# Shaping a nanobody against a VRR-NUC domain protein

The target is a VRR-NUC domain-containing protein from Caudoviricetes: MATVGRLTPGPRWILWSKKMTATNTKKTRRSEHVEQREFVSWFRKTFDGVRIFAIPNGEARSKSVGLRLAAEGVSKGVPDLFVPEWLWWCEMKQADGGTVSKEQKDWHEYLRWCGYNVSVCHGIEEAQEEARRLYAARHP

The starting binder is a nanobody: QVQLVESGGGLVQPGGRLRLSCAASGFTYEIYRQQWYRQSPGTERELVAAIGESGSYTDYGDSVKGRFTISRDNAKTTVYLEMNSLKPEDTATYYCSATDPDGTYWGRGTQVTVSS

Backbone model:
């Protein structure tokens, strides 16, 4: 059975013209954490009653803390956020960069194989768009 | 337009072999799971084999384990089902299926008949 294909998203967004400067080179973990925090706040307000929680596996930590957490079951590369009702794992990345590590790629493939939705979202706006898409798919 | 086109079905004697192909086209997003299902008249469609996006994960129905092998080409546009040691109970319509972020898509099916 054939389905109607989705329109391919194009670069239709209008970015700020050349306001980007040398300061753009100093994105940090806190910047990515800020985007994640704002996304989670927005998500909870937008989809009341739908639960979302974080897996804190991307934070800097000492070797001794890291070894203890690994022994307790923390796994490198698990996506940042999970929405159980939607079976949705969301990997948050900085808006203007961020690569998916080998460990993350392995986890993404494994989770998709298990039947979960897995998204890599560069910045809060992509995460919001993905959440709306998943919500719409569940409420046709 | 998303299309999945099966080929390679036919009539074969018990103990024989066949190779099914499924060519995928028209997908905008990466296909992260492809599978073969089969169905005989009066029965439910059952999973035969599945393969993940890199090929690292596979699964097989219990009745075909050890006899069937799922694989894909380097371009990841074609998925194969190698069927060995075929039995009359393998007679069915075989359907190719693929899953991407938008949903699960199905081919039209190809007939496999195992008979003396």
């Amino acid at each position: 059975m054939a389905t109607v294909g989705r329109l391919t998203p194009g670069p239709r967004w209008i970015l700020w013209s050349k306001k980007m400067t040398a300061t753009n080179t100093k994105k940090t973990r806190r910047s990515e954490h800020v985007e994640q925090r704002e996304f989670v706040s927005w998500f909870r307000k937008t989809f009341d009653g739908v639960r979302i929680f974080a897996i804190p596996n991307g934070e800097a930590r000492s070797k001794s803390v890291g070894l203890r957490l690994a022994a307790e079951g923390v796994s490198k590369g698990v996506p940042d956020l999970f929405v159980p009702e939607w079976l949705w794992w969301c990997e948050m990345k900085q808006a203007d960069g961020g690569t998916v590590s080998k460990e993350q790629k392995d986890w993404h493939e494994y989770l998709r194989w298990c039947g979960y939705n897995v998204s890599v979202c560069h910045g809060i706006e992509e995460a919001q768009e993905e959440a709306r898409r998943l919500y719409a798919a569940r409420h046709p | 337009q998303v299309q999945l086109v099966e080929s390679g079905g036919g009539l074969v004697q018990p103990g024989g072999r066949l190779r099914l192909s499924c060519a995928a086209s028209g997908f905008t997003y990466e296909i992260y799971r492809q599978q073969w299902y089969r169905q005989s008249p009066g029965t439910e469609r059952e999973l035969v084999a599945a393969i993940g996006e890199s090929g690292s994960y596979t699964d097989y129905g219990d009745s075909v384990k050890g006899r069937f092998t799922i694989s894909r080409d380097n371009a990841k546009t074609t998925v194969y089902l190698e069927m060995n040691s075929l039995k009359p109970e393998d007679t069915a319509t075989y359907y190719c299926s693929a899953t991407d972020p938008d949903g699960t898509y199905w081919g039209r099916g190809t007939q496999v008949t195992v008979s003396s």

The site is a helical surface of the target. In the starting model, nanobody residues R33, A50, Y57 and D59 gather around target W113. Nanobody S54 hydrogen-bonds to target E109, nanobody Y32 and E53 meet target R112, and the CDR3 loop reaches target R133. Residues are numbered sequentially along each chain, without an antibody numbering scheme.

All structures and outcomes here are computed predictions, and none comes from an experiment. Each design is made from the best design so far and compared with it.

## The surroundings of target W113

The first design combines I51→L, Y57→F and D59→G in CDR2, and it ranks lower. Beforehand, Y57 lies against target E109, Y110 and W113, while D59 and, faintly, I51 also touch that tryptophan. The mutant cannot be placed reliably. Losing the tyrosine hydroxyl or the aspartate side chain may loosen this patch, but the effects cannot be separated.

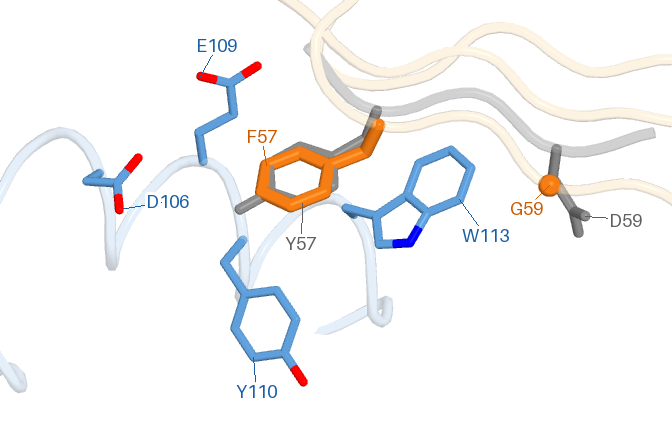
Y57→F and D59→G near target D106, E109, Y110 and W113, with old side chains gray, new ones orange and target residues blue. Throughout, dashed lines are the polar contacts of just the one model drawn; the discussion ignores those that don't recur across predictions.

R33→L in CDR1, together with T58→F in CDR2, is predicted to impair binding. R33 rests on target W113 and hydrogen-bonds to its backbone, whereas T58 only grazes it. A leucine side chain cannot make that bond, which is one possible cause, though no dependable pose emerges to check it.

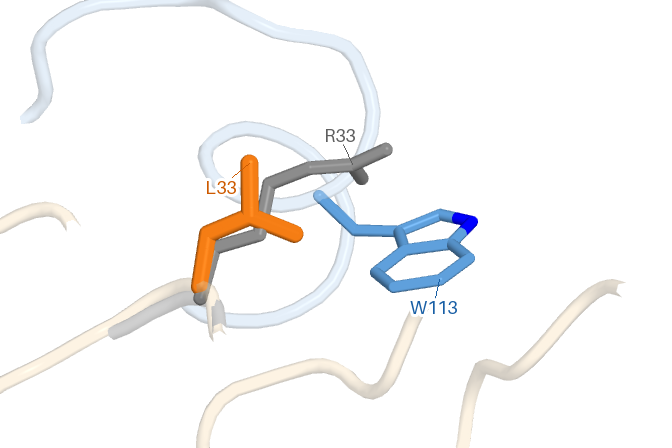
R33→L beside target W113, with the variant laid onto the earlier pose.

## CDR3 and target R133

With P101→R in CDR3, the modelled interaction gets stronger. Proline offers only a backbone hydrogen bond to target R133. Arginine keeps that bond, packs against the same residue and forms a salt bridge with target E130. These gains appear to outweigh the closeness of two positive charges, and R101 is carried forward.

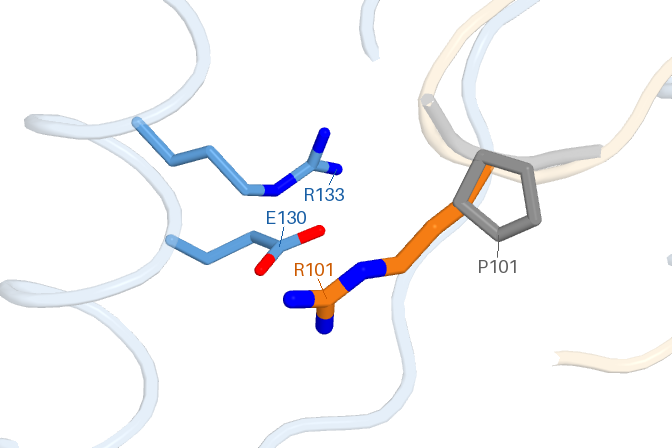
P101→R with target E130 and R133.

## CDR1 and CDR2 around target R112 and W113

T58→L in CDR2 leaves the ranking essentially unchanged. Both side chains merely brush target W113, so the added hydrophobic surface probably has little to cover. Threonine stays.

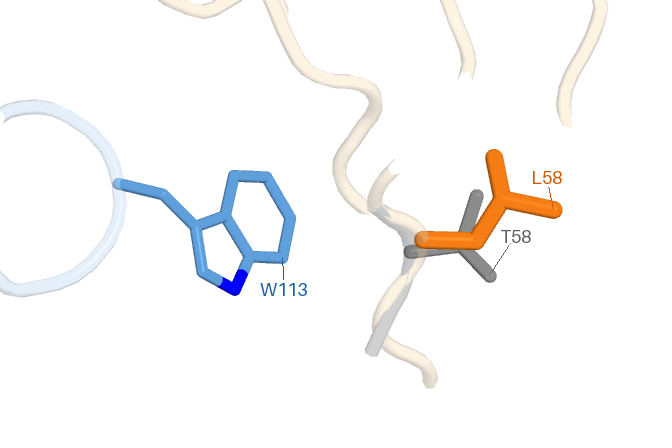
T58→L near target W113.

A design carrying Y32→D in CDR1 with Y57→W and D59→Q in CDR2 ranks far worse. All three original residues pack against the target, Y32 on R112 and the other two around W113, and the mutant has no trustworthy pose. Aspartate might seem a good partner for arginine, but it lacks tyrosine's broad ring, and tryptophan may be too bulky at position 57.

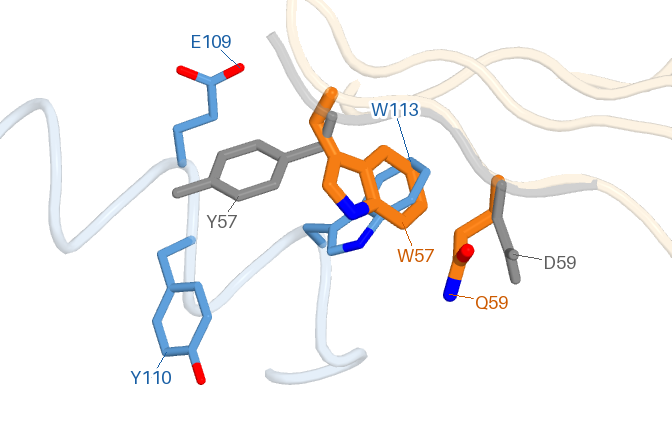
Y57→W and D59→Q, overlaid on the earlier pose, with target E109, Y110 and W113.

E30→L in CDR1 makes no appreciable difference to predicted binding. The glutamate has no steady contact, and leucine only skims target R112, suggesting a peripheral position. Nanobody E53 also comes near the like-charged target E109. The mutation is set aside.

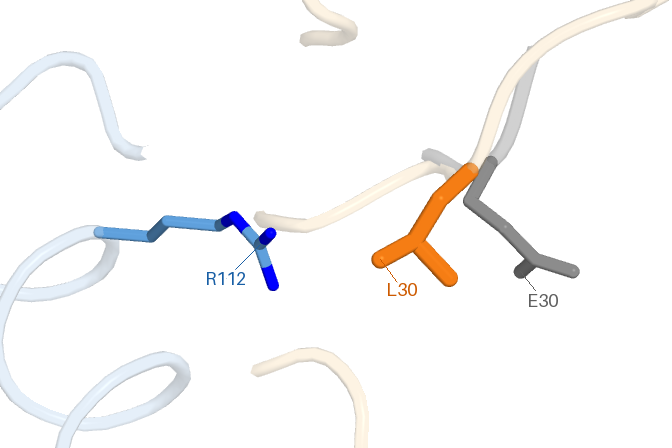
E30→L near target R112.

When R33→S in CDR1 joins G52→P and T58→D in CDR2, the modelled interaction gets much weaker. No reliable pose remains. Serine probably cannot match the reach of R33 across target W113. Proline may also distort the loop where G52 passes close to target E109 and W113, while T58 has little contact to lose.

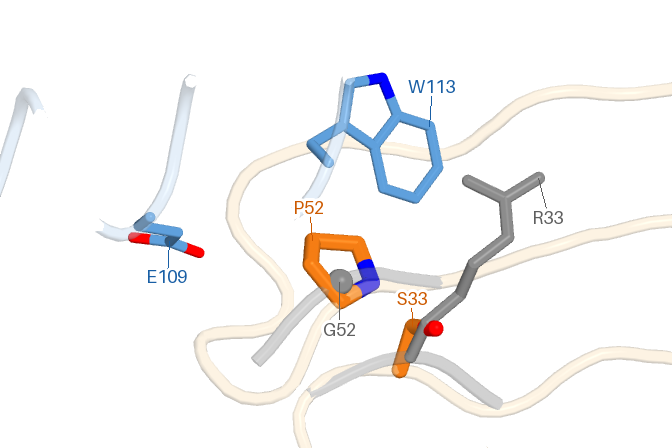
G52→P and R33→S, superimposed on the earlier pose, with target E109 and W113.

## CDR2 at target E109

The CDR2 pair G52→L and S54→G ranks far lower. S54 binds target E109 through both backbone and hydroxyl, and glycine removes the hydroxyl. Leucine meanwhile adds bulk where G52 already grazes the target. Either could matter, since the mutant's placement is too uncertain to interpret.

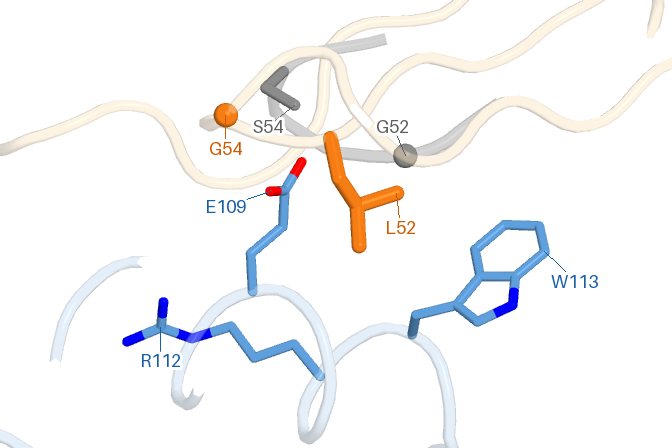
G52→L and S54→G with target E109, R112 and W113.

Q34→M in CDR1 with S54→L in CDR2 is predicted to improve binding. Position 34 has no steady target contact before or after. L54 gives up the hydroxyl bond but keeps its backbone bond to target E109 and packs against target K105 and E109. The backbones of nanobody G55 and S56, and the S56 side chain, now also hydrogen-bond to that glutamate.

Backbone NH groups in a turn are good partners for a carboxylate, so this cluster plausibly explains the gain, although M34 could contribute indirectly. Both mutations are kept.

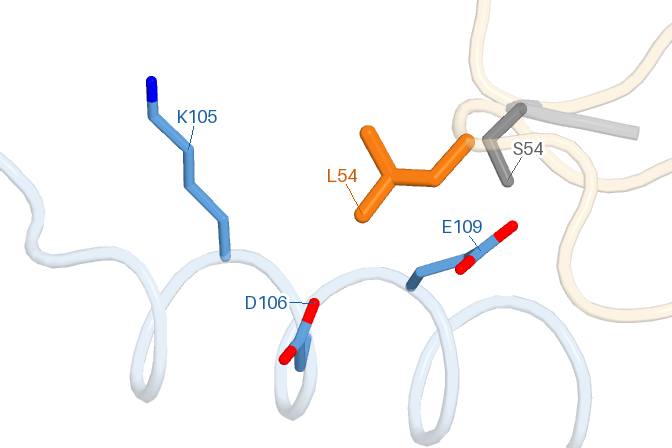
S54→L with target K105, D106 and E109.

Combining A50→Y, L54→K and S56→P in CDR2 is predicted to impair binding greatly. The complex no longer settles into a credible pose. Tyrosine may not fit where A50 meets target W113, and lysine may pack less well than L54. Proline has neither the NH nor the hydroxyl with which S56 can bind target E109.

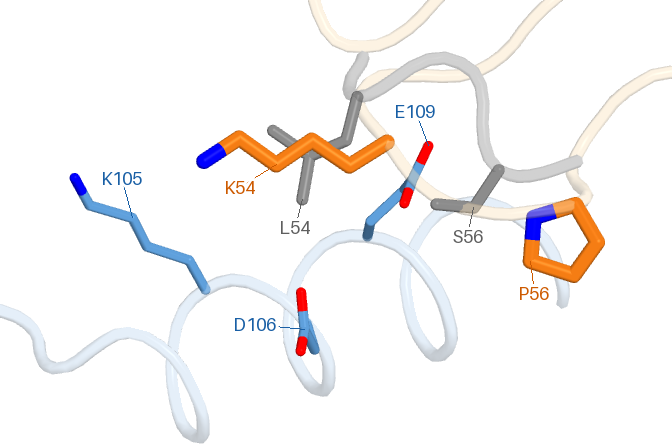
L54→K and S56→P, laid onto the earlier pose, near target K105, D106 and E109.

G52→M alone, in CDR2, ranks worse. Methionine packs against target E109, R112 and W113, where glycine makes only glancing contact. However, nanobody R33 and A50 lose their packing on target W113, and nanobody E53 loses its salt bridge to target R112. The long side chain seems to win its contacts at its neighbours' expense.

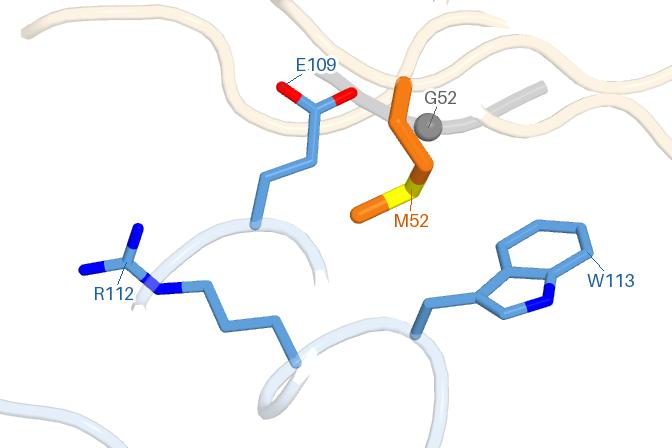
G52→M among target E109, R112 and W113.

## Polar contacts of CDR2 and CDR3

S56→A in CDR2 plus D102→H in CDR3 weakens the modelled interaction. Alanine retains the backbone bond to target E109 but loses the side-chain bond. D102 forms a salt bridge with target R133, which histidine hardly reaches, and the pose shifts. The missing negative charge is a plausible cause, though it is not tested alone.

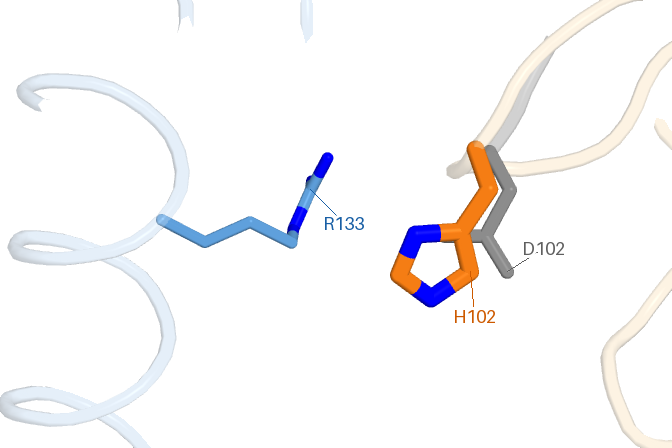
D102→H beside target R133.

The design with L54→K and S56→R in CDR2 and D102→E in CDR3 ranks lower. E102 preserves the salt bridge to target R133, and R56 makes new ones with target D106 and E109. Yet nanobody positions 53 through 56 all lose their backbone bonds to target E109, and position 54 stops packing on target K105. Added charge pairs apparently do not make up for a well-seated loop.

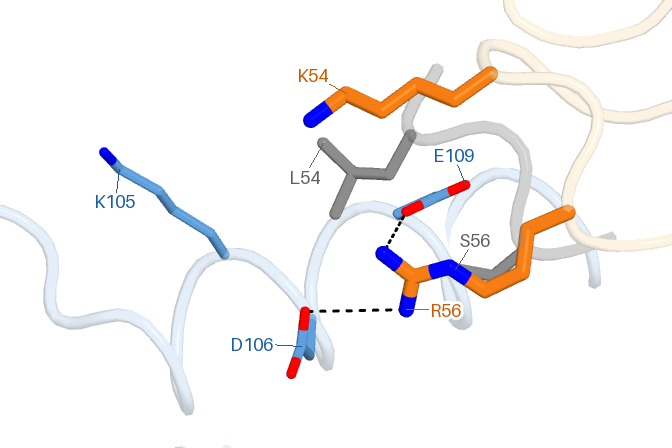
L54→K and S56→R with target K105, D106 and E109.

E30→L in CDR1, combined with G52→S and S56→K in CDR2, ranks higher. S52 adds a hydrogen bond to target E109 and packs against both it and target W113. K56 keeps only the backbone bond to that glutamate, nanobody E53 loses its own, and position 30 still just grazes target R112.

Serine is a likely contributor, being small enough to fit and able to donate a hydrogen bond, but no design isolates it. All three mutations enter the best design so far.

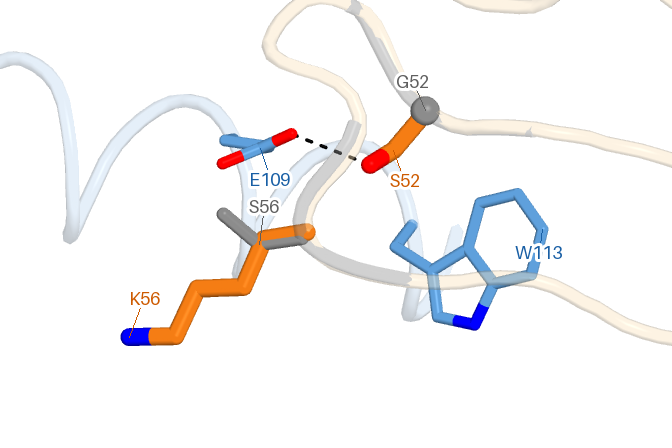
G52→S and S56→K with target E109 and W113, the old binder laid onto the new pose.

## Packing from target E109 to W113

With Y29→T in CDR1 and L54→D and Y57→S in CDR2, the modelled interaction becomes far weaker. The pose is unreliable, so the causes must be inferred. Y29 has no steady contact to lose. Aspartate at 54 would bring negative charge beside target E109, and serine at 57 removes the ring that covers target E109, Y110 and W113.

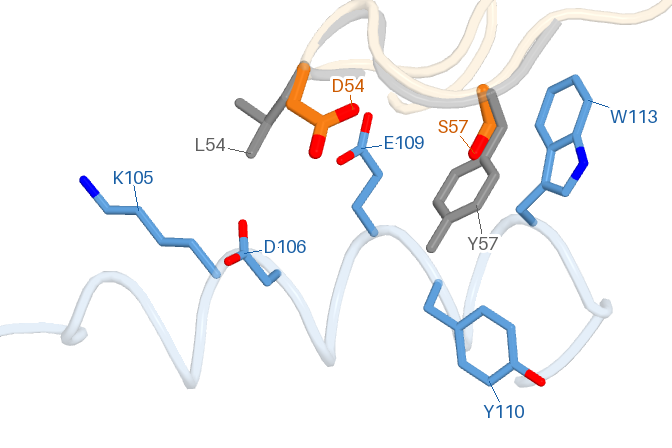
Y57→S and L54→D, overlaid on the earlier pose, with target K105, D106, E109, Y110 and W113.

R33→Q in CDR1 ranks about level with the best design so far. Like arginine, glutamine lies against target W113, and it adds a hydrogen bond to the backbone of target R112. The pose shifts: nanobody I31 replaces Y32 and E53 in packing on that arginine, nanobody K56 pairs with target D106, and nanobody E53 approaches the like-charged target E109. Gains and losses seem to cancel, and R33 stays.

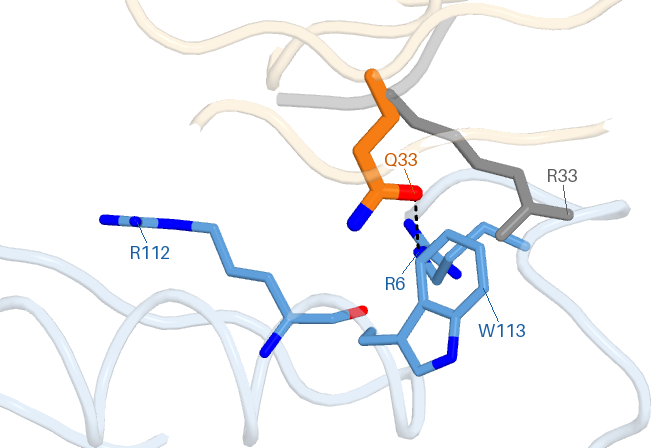
R33→Q with target R6, R112 and W113, the old binder laid onto the new pose.

## The whole interface

The best design overall carries E30→L, Q34→M, G52→S, S54→L, S56→K and P101→R. It ranks far better than the start, and its predicted interface is moderately confident.

Its sequence is: QVQLVESGGGLVQPGGRLRLSCAASGFTYLIYRMQWYRQSPGTERELVAAISELGKYTDYGDSVKGRFTISRDNAKTTVYLEMNSLKPEDTATYYCSATDRDGTYWGRGTQVTVSS

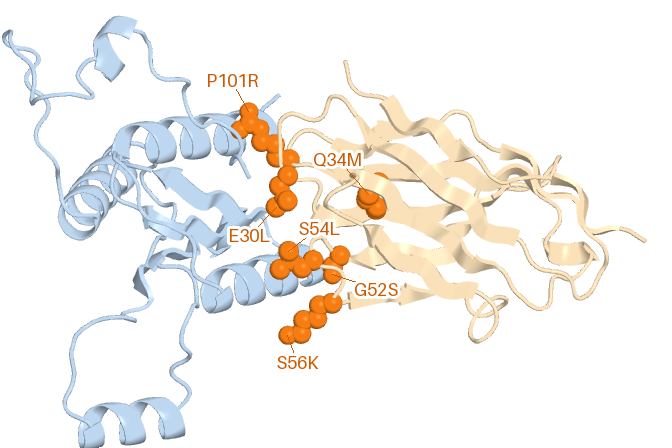
The final complex, with the target pale blue, the binder pale orange and side chains that differ from the start as orange spheres.

The predictions favor a CDR2 loop that cradles target E109, with a small hydrogen-bond donor at 52, a hydrophobic leucine at 54 and backbone bonds from 54 through 56. Around target W113, they favor keeping the nanobody's small A50, aromatic Y57 and D59, plus a long polar side chain at 33. Target R112 is met by an aromatic ring at 32 and an acid at 53. In CDR3, arginine at 101 complements target E130, and an acid at 102 seems worth keeping near target R133. Nanobody positions 30 and 58 accept leucine with little effect.

The models disfavor bulk at 52. Designs with proline in the CDR2 turn, a charge at 54 or a replacement for Y57 also rank worse, though always alongside other mutations. Above all, the predictions favor adding contacts while leaving the loop seated around target E109.